Engineer: The target is the cold shock protein from Aerococcus, with this sequence: MRQYYGIVDSYDEKKGFGFISLPDFPFEEDVFVHASAIQATGQEALIPEQAVRFSIVEGHSGPQAVNVQNDD
The binder is an antibody Fv with a heavy chain (HC) and a light chain (LC), and the starting reference is: VH: QVQLQQSGAEVKKPGSSVKVSCKASGGSFSDATISWVRQAPGQGLEWMGGIIVEYDFTNYAQKFQGRVTITADESTSTAYMELSSLRSEDTAVYYCAQEEEGSLALAYWGKGTLVTVSS VL: SYVLTQPPSASGTPGQRVAISCSGSNSNLGKYDVHWYQQLPGAAPKLLIYSDNERPSGVPDRFSGSNSGTSASLAISRLQSEDEADYYCAADDKSQGGPVFGGGTKVTVL

Predicted structure:
């Protein structure tokens, strides 16, 4: 799968989802990310401004992130 | 005040499928997260899966992966759960429940739909 | 995945205090928000306690919850006959996108 570089725009720790911006594609919509797509151990959460690498699948309501991992 | 109205009881044969509906009123359905929870006779509560309606994002408990499909229709404010390849062990009451805004707690519950699987 | 364990039963007489424990499959339950549900005979479950210790509107203050970090507890003070029900703890398992439930505790009012 193609990998993308992203910056976490927002993440709701209680609901377990958020959005990742694509700085290389500034006119594209942010990508939805659910906690279940994060490749960290335990109940890890994403942090606003965190750099990530991930792949995109097309969901029925837009792009969704999969295989999300830190980019550092 | 969110209210959840479920479809009526069903009797099914082994190997068939069932589709249970859950109509929501009194809130914003597009902002809802709906879960499906079942309870076999004399047994405890078992989470089957859920849907984040706005993003059409579904998760399923591993036990039901491949047999359960959860969908939502925003035009009718209705969520659906379909369970395929039914077995007698699937005899249970099936509940829909909705999360409270700002938490994962299941604050609103339907009355349940009894599904009986018998030969 | 994460497993929650509850005693299968508890009992008390009217006016007593009853406590129900909820323990996780390892000693990290403090990482989780724990919720409690009451199920009266023949009824759907009802949210009783959320986020370890918060009561929804309409739940009497004789119901209280706690999470010590290694286990959670639901306490029923001034036990009444209408408290005879099944009680379930649940923890948010964000990695699966939904709750895990304990096995339930049947409370009997003697």
């Amino acid at each position: 799968m193609r990998q993308y570089y992203g910056i976490v725009d927002s993440y709701d720790e209680k609901k377990g989802f958020g959005f990742i911006s694509l700085p290389d594609f500034p006119f594209e919509e942010d990508v939805f990310v659910h906690a279940s797509a994060i490749q960290a151990t335990g109940q890890e959460a994403l942090i606003p401004e965190q750099a990530v690498r991930f792949s995109i699948v097309e969901g029925h309501s837009g792009p969704q992130a999969v295989n999300v991992q830190n980019d550092d | 005040q969110v209210q959840l109205q479920q479809s009526g009881a069903e009797v099914k044969k082994p190997g068939s499928s069932v589709k249970v509906s859950c109509k929501a009123s009194g809130g914003s359905f597009s902002d809802a997260t709906i879960s499906w929870v079942r309870q076999a006779p004399g047994q405890g509560l078992e989470w089957m899966g859920g849907i984040i309606v706005e993003y059409d994002f579904t998760n399923y408990a591993q036990k039901f992966q491949g047999r359960v499909t959860i969908t939502a229709d925003e035009s009718t404010s209705t969520a659906y759960m379909e369970l395929s390849s039914l077995r007698s062990e699937d005899t249970a009451v099936y509940y829909c429940a909705q999360e409270e805004e700002g938490s994962l707690a299941l604050a609103y519950w339907g009355k349940g739909t009894l599904v009986t699987v018998s030969s | 995945s994460y497993v929650l364990t509850q005693p299968p039963s508890a009992s008390g007489t009217p006016g007593q205090r009853v406590a129900i424990s909820c323990s996780g499959s390892n000693s990290n339950l403090g990482k989780y928000d724990v919720h409690w549900y009451q199920q009266l005979p023949g009824a759907a479950p009802k949210l009783l306690i959320y986020s370890d210790n918060e009561r929804p509107s309409g739940v009497p203050d004789r119901f209280s919850g706690s999470n010590s970090g290694t286990s959670a507890s639901l306490a029923i003070s001034r036990l009444q006959s209408e408290d005879e029900a099944d009680y379930y703890c649940a923890a948010d398992d964000k990695s699966q996108g939904g709750p895990v439930f304990g096995g339930g505790t049947k409370v009997t009012v003697l």
Structures and binding changes alike are computed, the changes coming from how a structure prediction model scores each variant's interface, and nothing here is measured.

Engineer: Counting residues sequentially along each chain, what does HC p.Phe57Leu in CDR-H2 do?

Analyst: It is predicted to be strongly deleterious, so the reference stays. Phe57 packs against target Phe32, His34 and Gln64, whereas the model finds no reliable placement for Leu57. Leucine is still greasy but has no aromatic ring, and the likely inference is that this part of the target favors a ring.

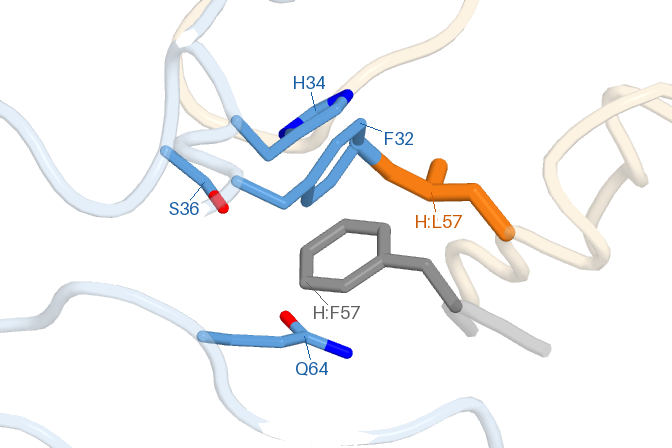
HC p.Phe57Leu beside target Phe32, His34, Ser36 and Gln64, with the old side chain in gray, the new one in orange and the target's residues in blue. Each close-up shows one of several predicted models, with close polar atoms joined by dashes; the text follows the consensus of the predictions, so the two can differ.

Engineer: What about the CDR-L3 double mutant, LC p.Ser95Leu/p.Gly97Phe?

Analyst: This mutant underperforms the reference in silico and is dropped. Ser95 only grazes target Ser36, and Gly97 only grazes target His34. Neither replacement is placed with confidence. Both edits add greasy bulk, which may be hard to fit here, but the pair can't show which one does the harm.

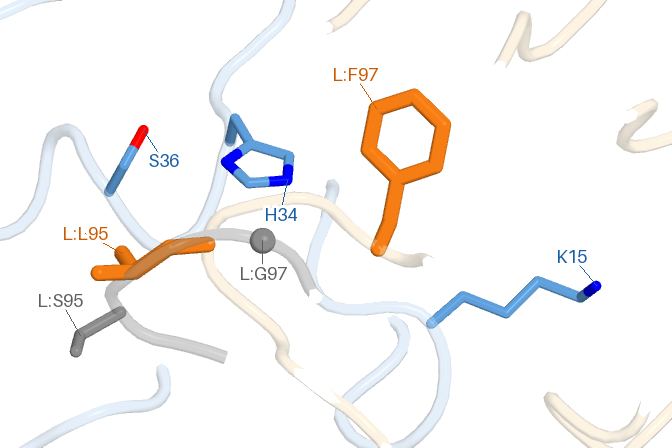
LC p.Ser95Leu and LC p.Gly97Phe, drawn with target Lys15, His34 and Ser36.

Engineer: Now one edit in each chain, HC p.Glu101Asp in CDR-H3 with LC p.Gly97Arg in CDR-L3?

Analyst: The pair is predicted to be harmful, and the reference is unchanged. Both original residues make only slight contact, Glu101 with target Lys15 and Gly97 with target His34, and the mutant's pose is too uncertain to read new contacts from. Glu101Asp keeps the negative charge while Gly97Arg adds a long, charged side chain, so the arginine is the likelier problem, though that is only an inference.

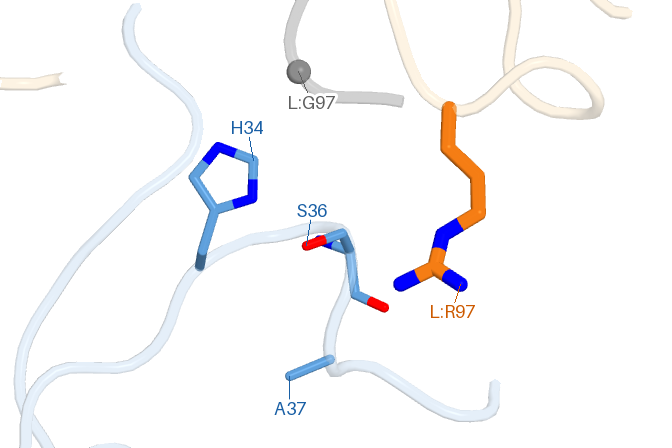
LC p.Gly97Arg, with the mutant laid onto the earlier design's pose, near target His34, Ser36 and Ala37.

Engineer: And LC p.Asp93Arg, also in CDR-L3?

Analyst: It is predicted to destabilize the complex, so it isn't kept. Asp93 has no steady contact with the target, and Arg93 has no trustworthy pose. The edit reverses a charge, but the contacts don't explain the loss.

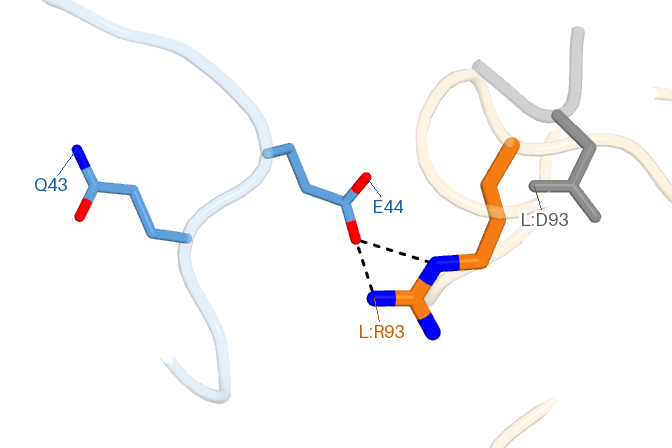
LC p.Asp93Arg, shown with target Gln43 and Glu44.

Engineer: How does HC p.Ile52Leu/p.Gly102Tyr fare, with one edit in CDR-H2 and one in CDR-H3?

Analyst: The double mutant is predicted to be damaging, and the reference holds. Ile52 packs against target Phe17, while Gly102 lies close to target Lys14 and Lys15 without contributing much. Neither new side chain is confidently placed. Tyrosine is far bulkier than glycine and leucine is branched differently from isoleucine, so either change could disturb the fit.

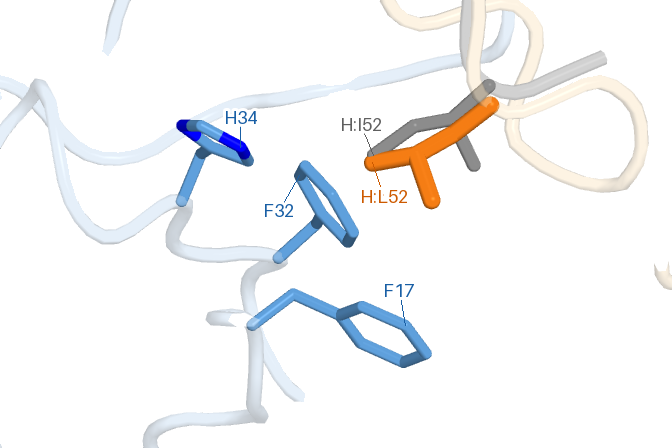
HC p.Ile52Leu, with target Phe17, Phe32 and His34.

Engineer: What does LC p.Asp93His do?

Analyst: It is predicted to be neutral, and the reference stays as it is. Neither Asp93 nor His93 holds a steady contact with the target, which fits the lack of change.

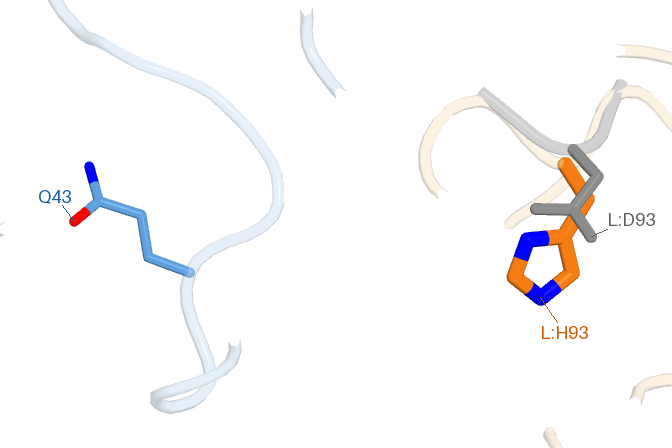
LC p.Asp93His, drawn with target Gln43.

Engineer: And LC p.Asp93Tyr/p.Gly97His, two edits in CDR-L3?

Analyst: That mutant is predicted to be deleterious and isn't carried forward. Asp93 starts without a steady contact and Gly97 with only a light touch on target His34. The model is unsure where either new ring goes. Added bulk in this loop is a plausible cause, but the two edits can't be separated.

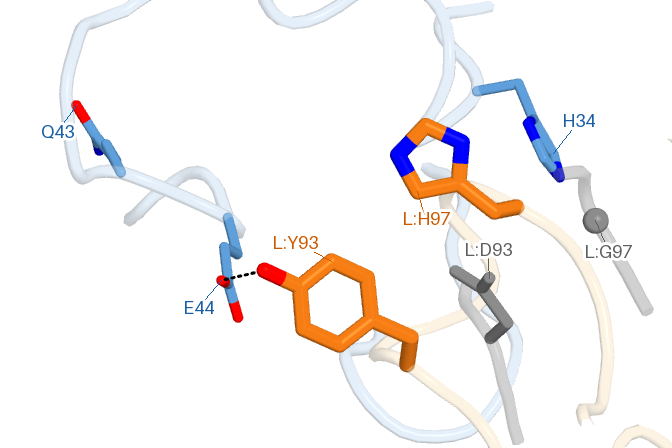
LC p.Asp93Tyr and LC p.Gly97His, with target His34, Gln43 and Glu44.

Engineer: In CDR-H3, what happens with HC p.Glu99Asp?

Analyst: The edit is predicted to be tolerated, with no real change, so the reference stays. Glu99 forms a salt bridge with target Lys15, and the shorter Asp99 shows no steady contact. LC Lys94 also loses its hydrogen bond to the backbone of target Glu13. Those losses would suggest a weaker complex, so the contacts don't explain the neutral result. Perhaps keeping a negative charge near Lys15 is enough.

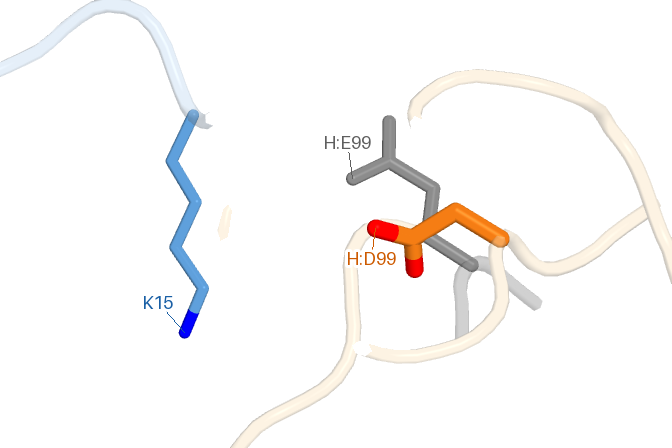
HC p.Glu99Asp, shown with target Lys15.

Engineer: Next, HC p.Tyr55Phe in CDR-H2 together with LC p.Lys94Leu in CDR-L3?

Analyst: This mutant is predicted to be strongly beneficial and becomes the new reference. Phe55 packs on target Phe17, Phe19 and Phe32, just as Tyr55 did. The light chain changes more. Lys94 packs on target Lys14 and hydrogen-bonds to the backbone of target Glu13, whereas Leu94 packs on target Gln43 and its backbone hydrogen-bonds to target Ser36 and Gln43. The backbone of LC Asp92 also gains a hydrogen bond to Gln43. Removing a positive charge from beside Lys14 may help, but the edits came together, so neither can be credited alone.

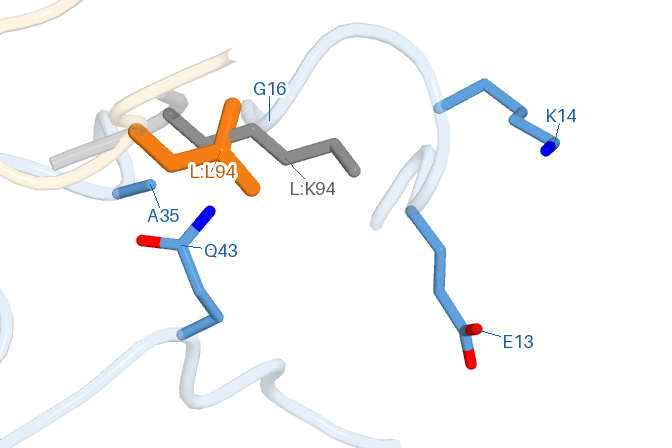
LC p.Lys94Leu, with target Glu13, Lys14, Gly16, Ala35 and Gln43.

Engineer: On that new reference, what about LC p.Tyr32His in CDR-L1 with LC p.Asp92Thr in CDR-L3?

Analyst: The pair is predicted to be strongly harmful, so the reference keeps Tyr32 and Asp92. Tyr32 packs on target Gln43, and the backbone of Asp92 hydrogen-bonds to the same residue. In the mutant, His32 hydrogen-bonds to target Glu44, LC Lys31 forms a salt bridge with it and Leu94 packs on it, while Thr92 has no steady contact. Meanwhile the heavy chain loses the Glu99 salt bridge and the backbone hydrogen bonds of Glu100 and Ser103, all to target Lys15. The new contacts at Glu44 probably don't make up for those losses.

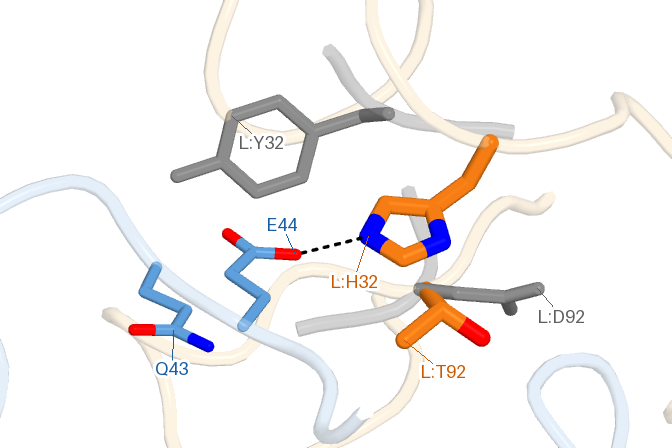
LC p.Tyr32His and LC p.Asp92Thr, near target Gln43 and Glu44.

Engineer: And LC p.Lys31Tyr/p.Asp93Asn, spanning CDR-L1 and CDR-L3?

Analyst: It underperforms in silico, and the reference doesn't move. Lys31 and Asp93 make only marginal contact with target Gln43, and Tyr31 and Asn93 make no steady contact at all. HC Phe57 also stops packing on target Gln64. Each edit removes a charge, but such small contact changes don't clearly account for the drop.

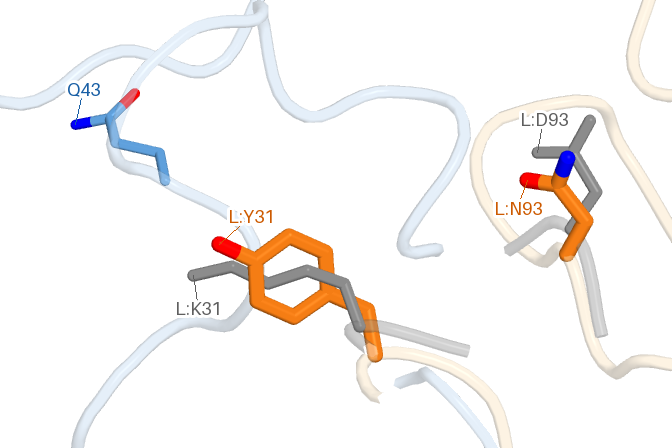
LC p.Lys31Tyr and LC p.Asp93Asn, with target Gln43.

Engineer: Back in CDR-H2, how does HC p.Ile52Val do?

Analyst: It is predicted to be strongly damaging, so Ile52 stays. Ile52 packs on target Phe17, and the model can't place Val52 with confidence. Valine is just one carbon smaller, so the inference is that this contact depends closely on how the side chain fills the space.

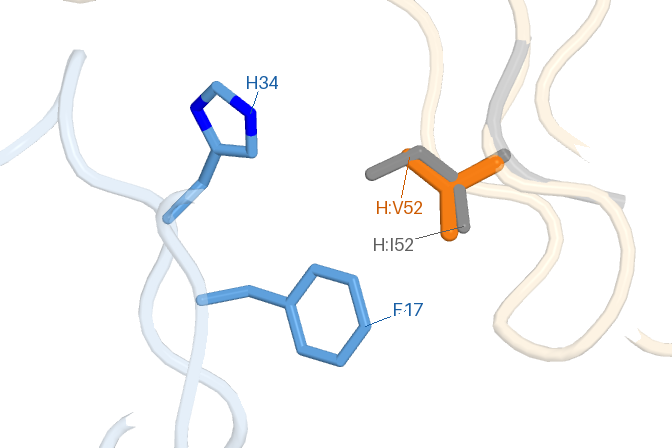
HC p.Ile52Val, drawn with target Phe17 and His34.

Engineer: What about HC p.Phe57Arg with LC p.Gly97Ser?

Analyst: The mutant is predicted to be strongly deleterious and is set aside. Phe57 still packs on target Phe32, His34 and Gln64, and Gly97 still only skims His34. Neither replacement has a dependable pose. Putting a charge where an aromatic ring meets Phe32 is the likelier cause, although the serine can't be cleared.

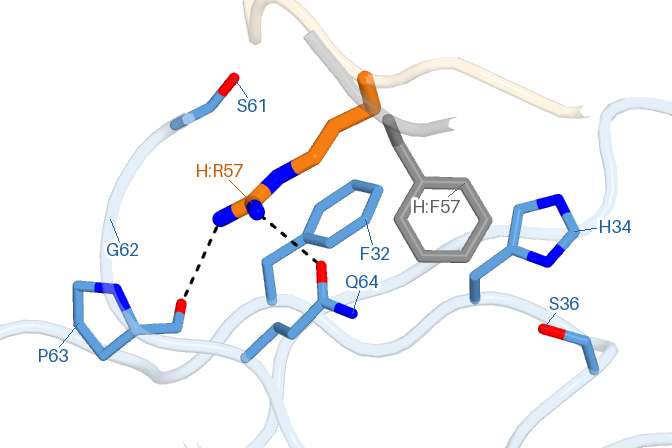
HC p.Phe57Arg, with target Phe32, His34, Ser36, Ser61, Gly62, Pro63 and Gln64.

Engineer: And HC p.Phe57Leu/p.Asn59His, both in CDR-H2?

Analyst: This one is predicted to destabilize the complex strongly, and the reference remains. Besides the Phe57 packing, the reference has a hydrogen bond from Asn59 to target Ser36. Neither Leu57 nor His59 is placed reliably. Phe57Leu was just as harmful alone in the starting design, so losing the ring may be enough to explain this, and the effect of His59 stays unknown.

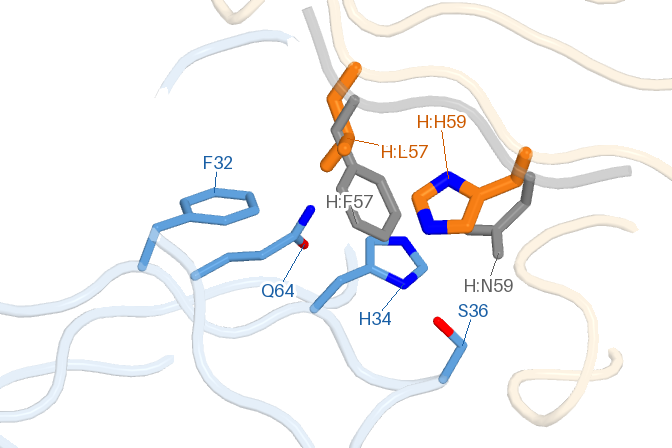
HC p.Phe57Leu and HC p.Asn59His, with target Phe32, His34, Ser36 and Gln64.

Engineer: In CDR-L3, what does LC p.Ser95Arg do?

Analyst: It is predicted to be advantageous and becomes the new reference. Ser95 merely brushes target Ser36 and Gln43, while the Arg95 side chain hydrogen-bonds to the backbone of target Ile38 and Gln43. LC Lys31 gains a salt bridge with target Glu44. In exchange, Tyr32 no longer packs on Gln43 and the backbone of Asp92 loses its hydrogen bond there. A long, polar side chain probably reaches partners that serine can't.

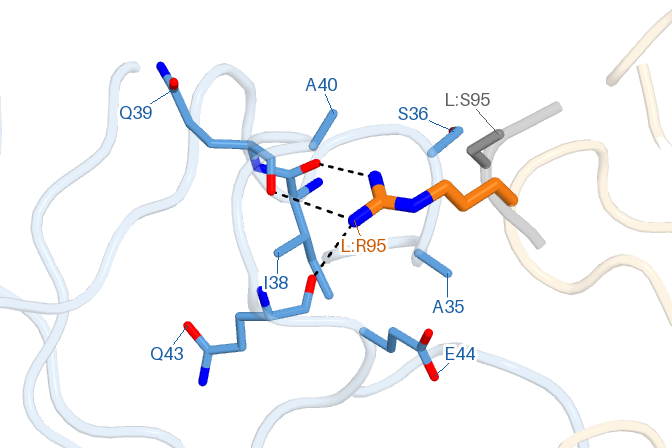
LC p.Ser95Arg, with target Ala35, Ser36, Ile38, Gln39, Ala40, Gln43 and Glu44.

Engineer: Now HC p.Asp56Thr in CDR-H2 with HC p.Glu99Asp in CDR-H3?

Analyst: The double mutant outperforms the reference in silico and replaces it. Asp56 packs on target His60, and Thr56 keeps that packing while adding a hydrogen bond to target Ser61. Asp99 holds the salt bridge with target Lys15 that Glu99 had. LC Leu94 now packs on target Gly16, though HC Asn59 loses a hydrogen bond to target His34. Glu99Asp was neutral alone in the starting design, which points towards Thr56 without proving its role.

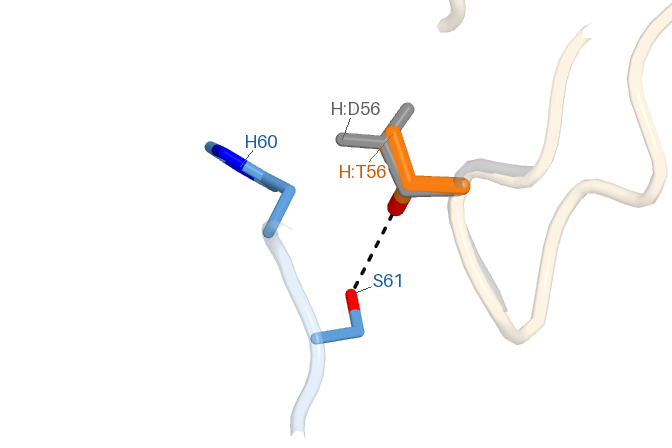
HC p.Asp56Thr, near target His60 and Ser61.

Engineer: And HC p.Phe57Met with LC p.Tyr32Phe in CDR-L1?

Analyst: The pair is predicted to be strongly harmful, and the reference stands. Phe57 packs on target Phe32, His34 and Gln64, while Tyr32 has no steady contact in this reference. The model settles on no clear position for Met57 or Phe32 of the light chain. Methionine is greasy but not aromatic, so losing the ring at 57 is the likelier cause.

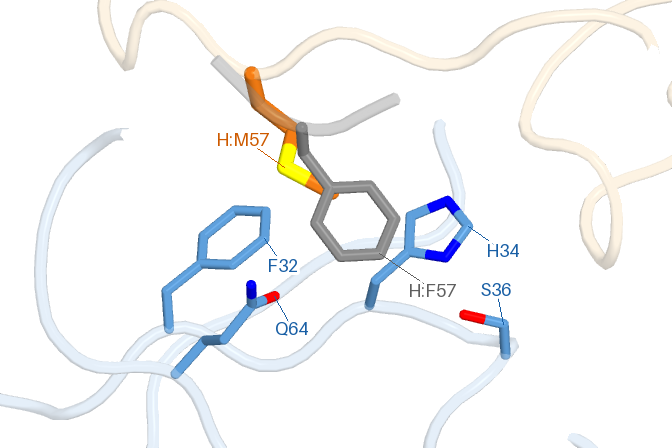
HC p.Phe57Met, with target Phe32, His34, Ser36 and Gln64.

Engineer: Which design is the overall best?

Analyst: It is the reference that carries HC p.Tyr55Phe/p.Asp56Thr/p.Glu99Asp and LC p.Lys94Leu/p.Ser95Arg. It is predicted to be far better than the start, with a confidently modelled interface: VH: QVQLQQSGAEVKKPGSSVKVSCKASGGSFSDATISWVRQAPGQGLEWMGGIIVEFTFTNYAQKFQGRVTITADESTSTAYMELSSLRSEDTAVYYCAQDEEGSLALAYWGKGTLVTVSS VL: SYVLTQPPSASGTPGQRVAISCSGSNSNLGKYDVHWYQQLPGAAPKLLIYSDNERPSGVPDRFSGSNSGTSASLAISRLQSEDEADYYCAADDLRQGGPVFGGGTKVTVL

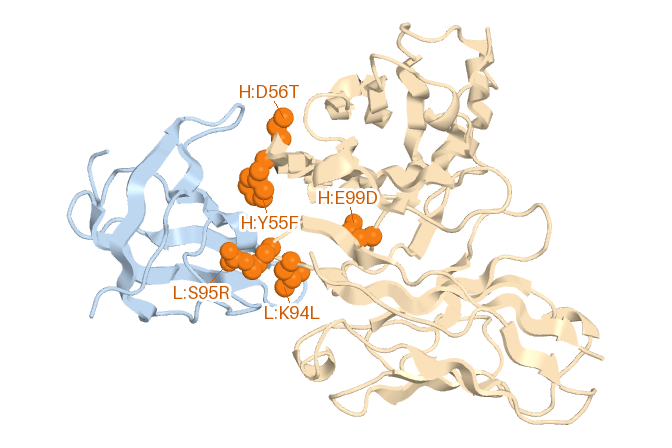
The whole final complex, with the target in pale blue, the binder in pale orange and the side chains that differ from the start as orange spheres.

Engineer: What does this target want from a binder?

Analyst: The predictions favor an aromatic and greasy CDR-H2 centered on HC Phe57, which faces target Phe32, His34 and Gln64. Leucine fails there alone, and leucine, methionine and arginine all fail in pairs, so the advice is to keep the ring. HC Ile52, against target Phe17, is also best left alone: valine is strongly harmful, and leucine fails alongside another edit. At HC 55, an aromatic residue suits target Phe17, Phe19 and Phe32, though the gain from phenylalanine over tyrosine was never isolated. At HC 56, a small polar threonine looks promising beside target His60 and Ser61, with the same caveat.

In CDR-H3, the predictions favor an acid at HC 99 to face target Lys15, and aspartate serves about as well as glutamate.

In the light chain, leucine at 94 came with a large predicted gain, shared with HC Phe55. Arginine at 95 helped by itself, whereas leucine there failed in a pair. Glycine at LC 97 is best kept, since phenylalanine, arginine, histidine and serine all appeared in losing pairs, though none was tested alone. LC 93 offers little to gain: histidine is neutral, arginine is harmful, and tyrosine and asparagine fail in pairs. Changing LC Tyr32 and Asp92 together is also best avoided, because that pair came with the loss of the heavy chain's polar contacts to Lys15.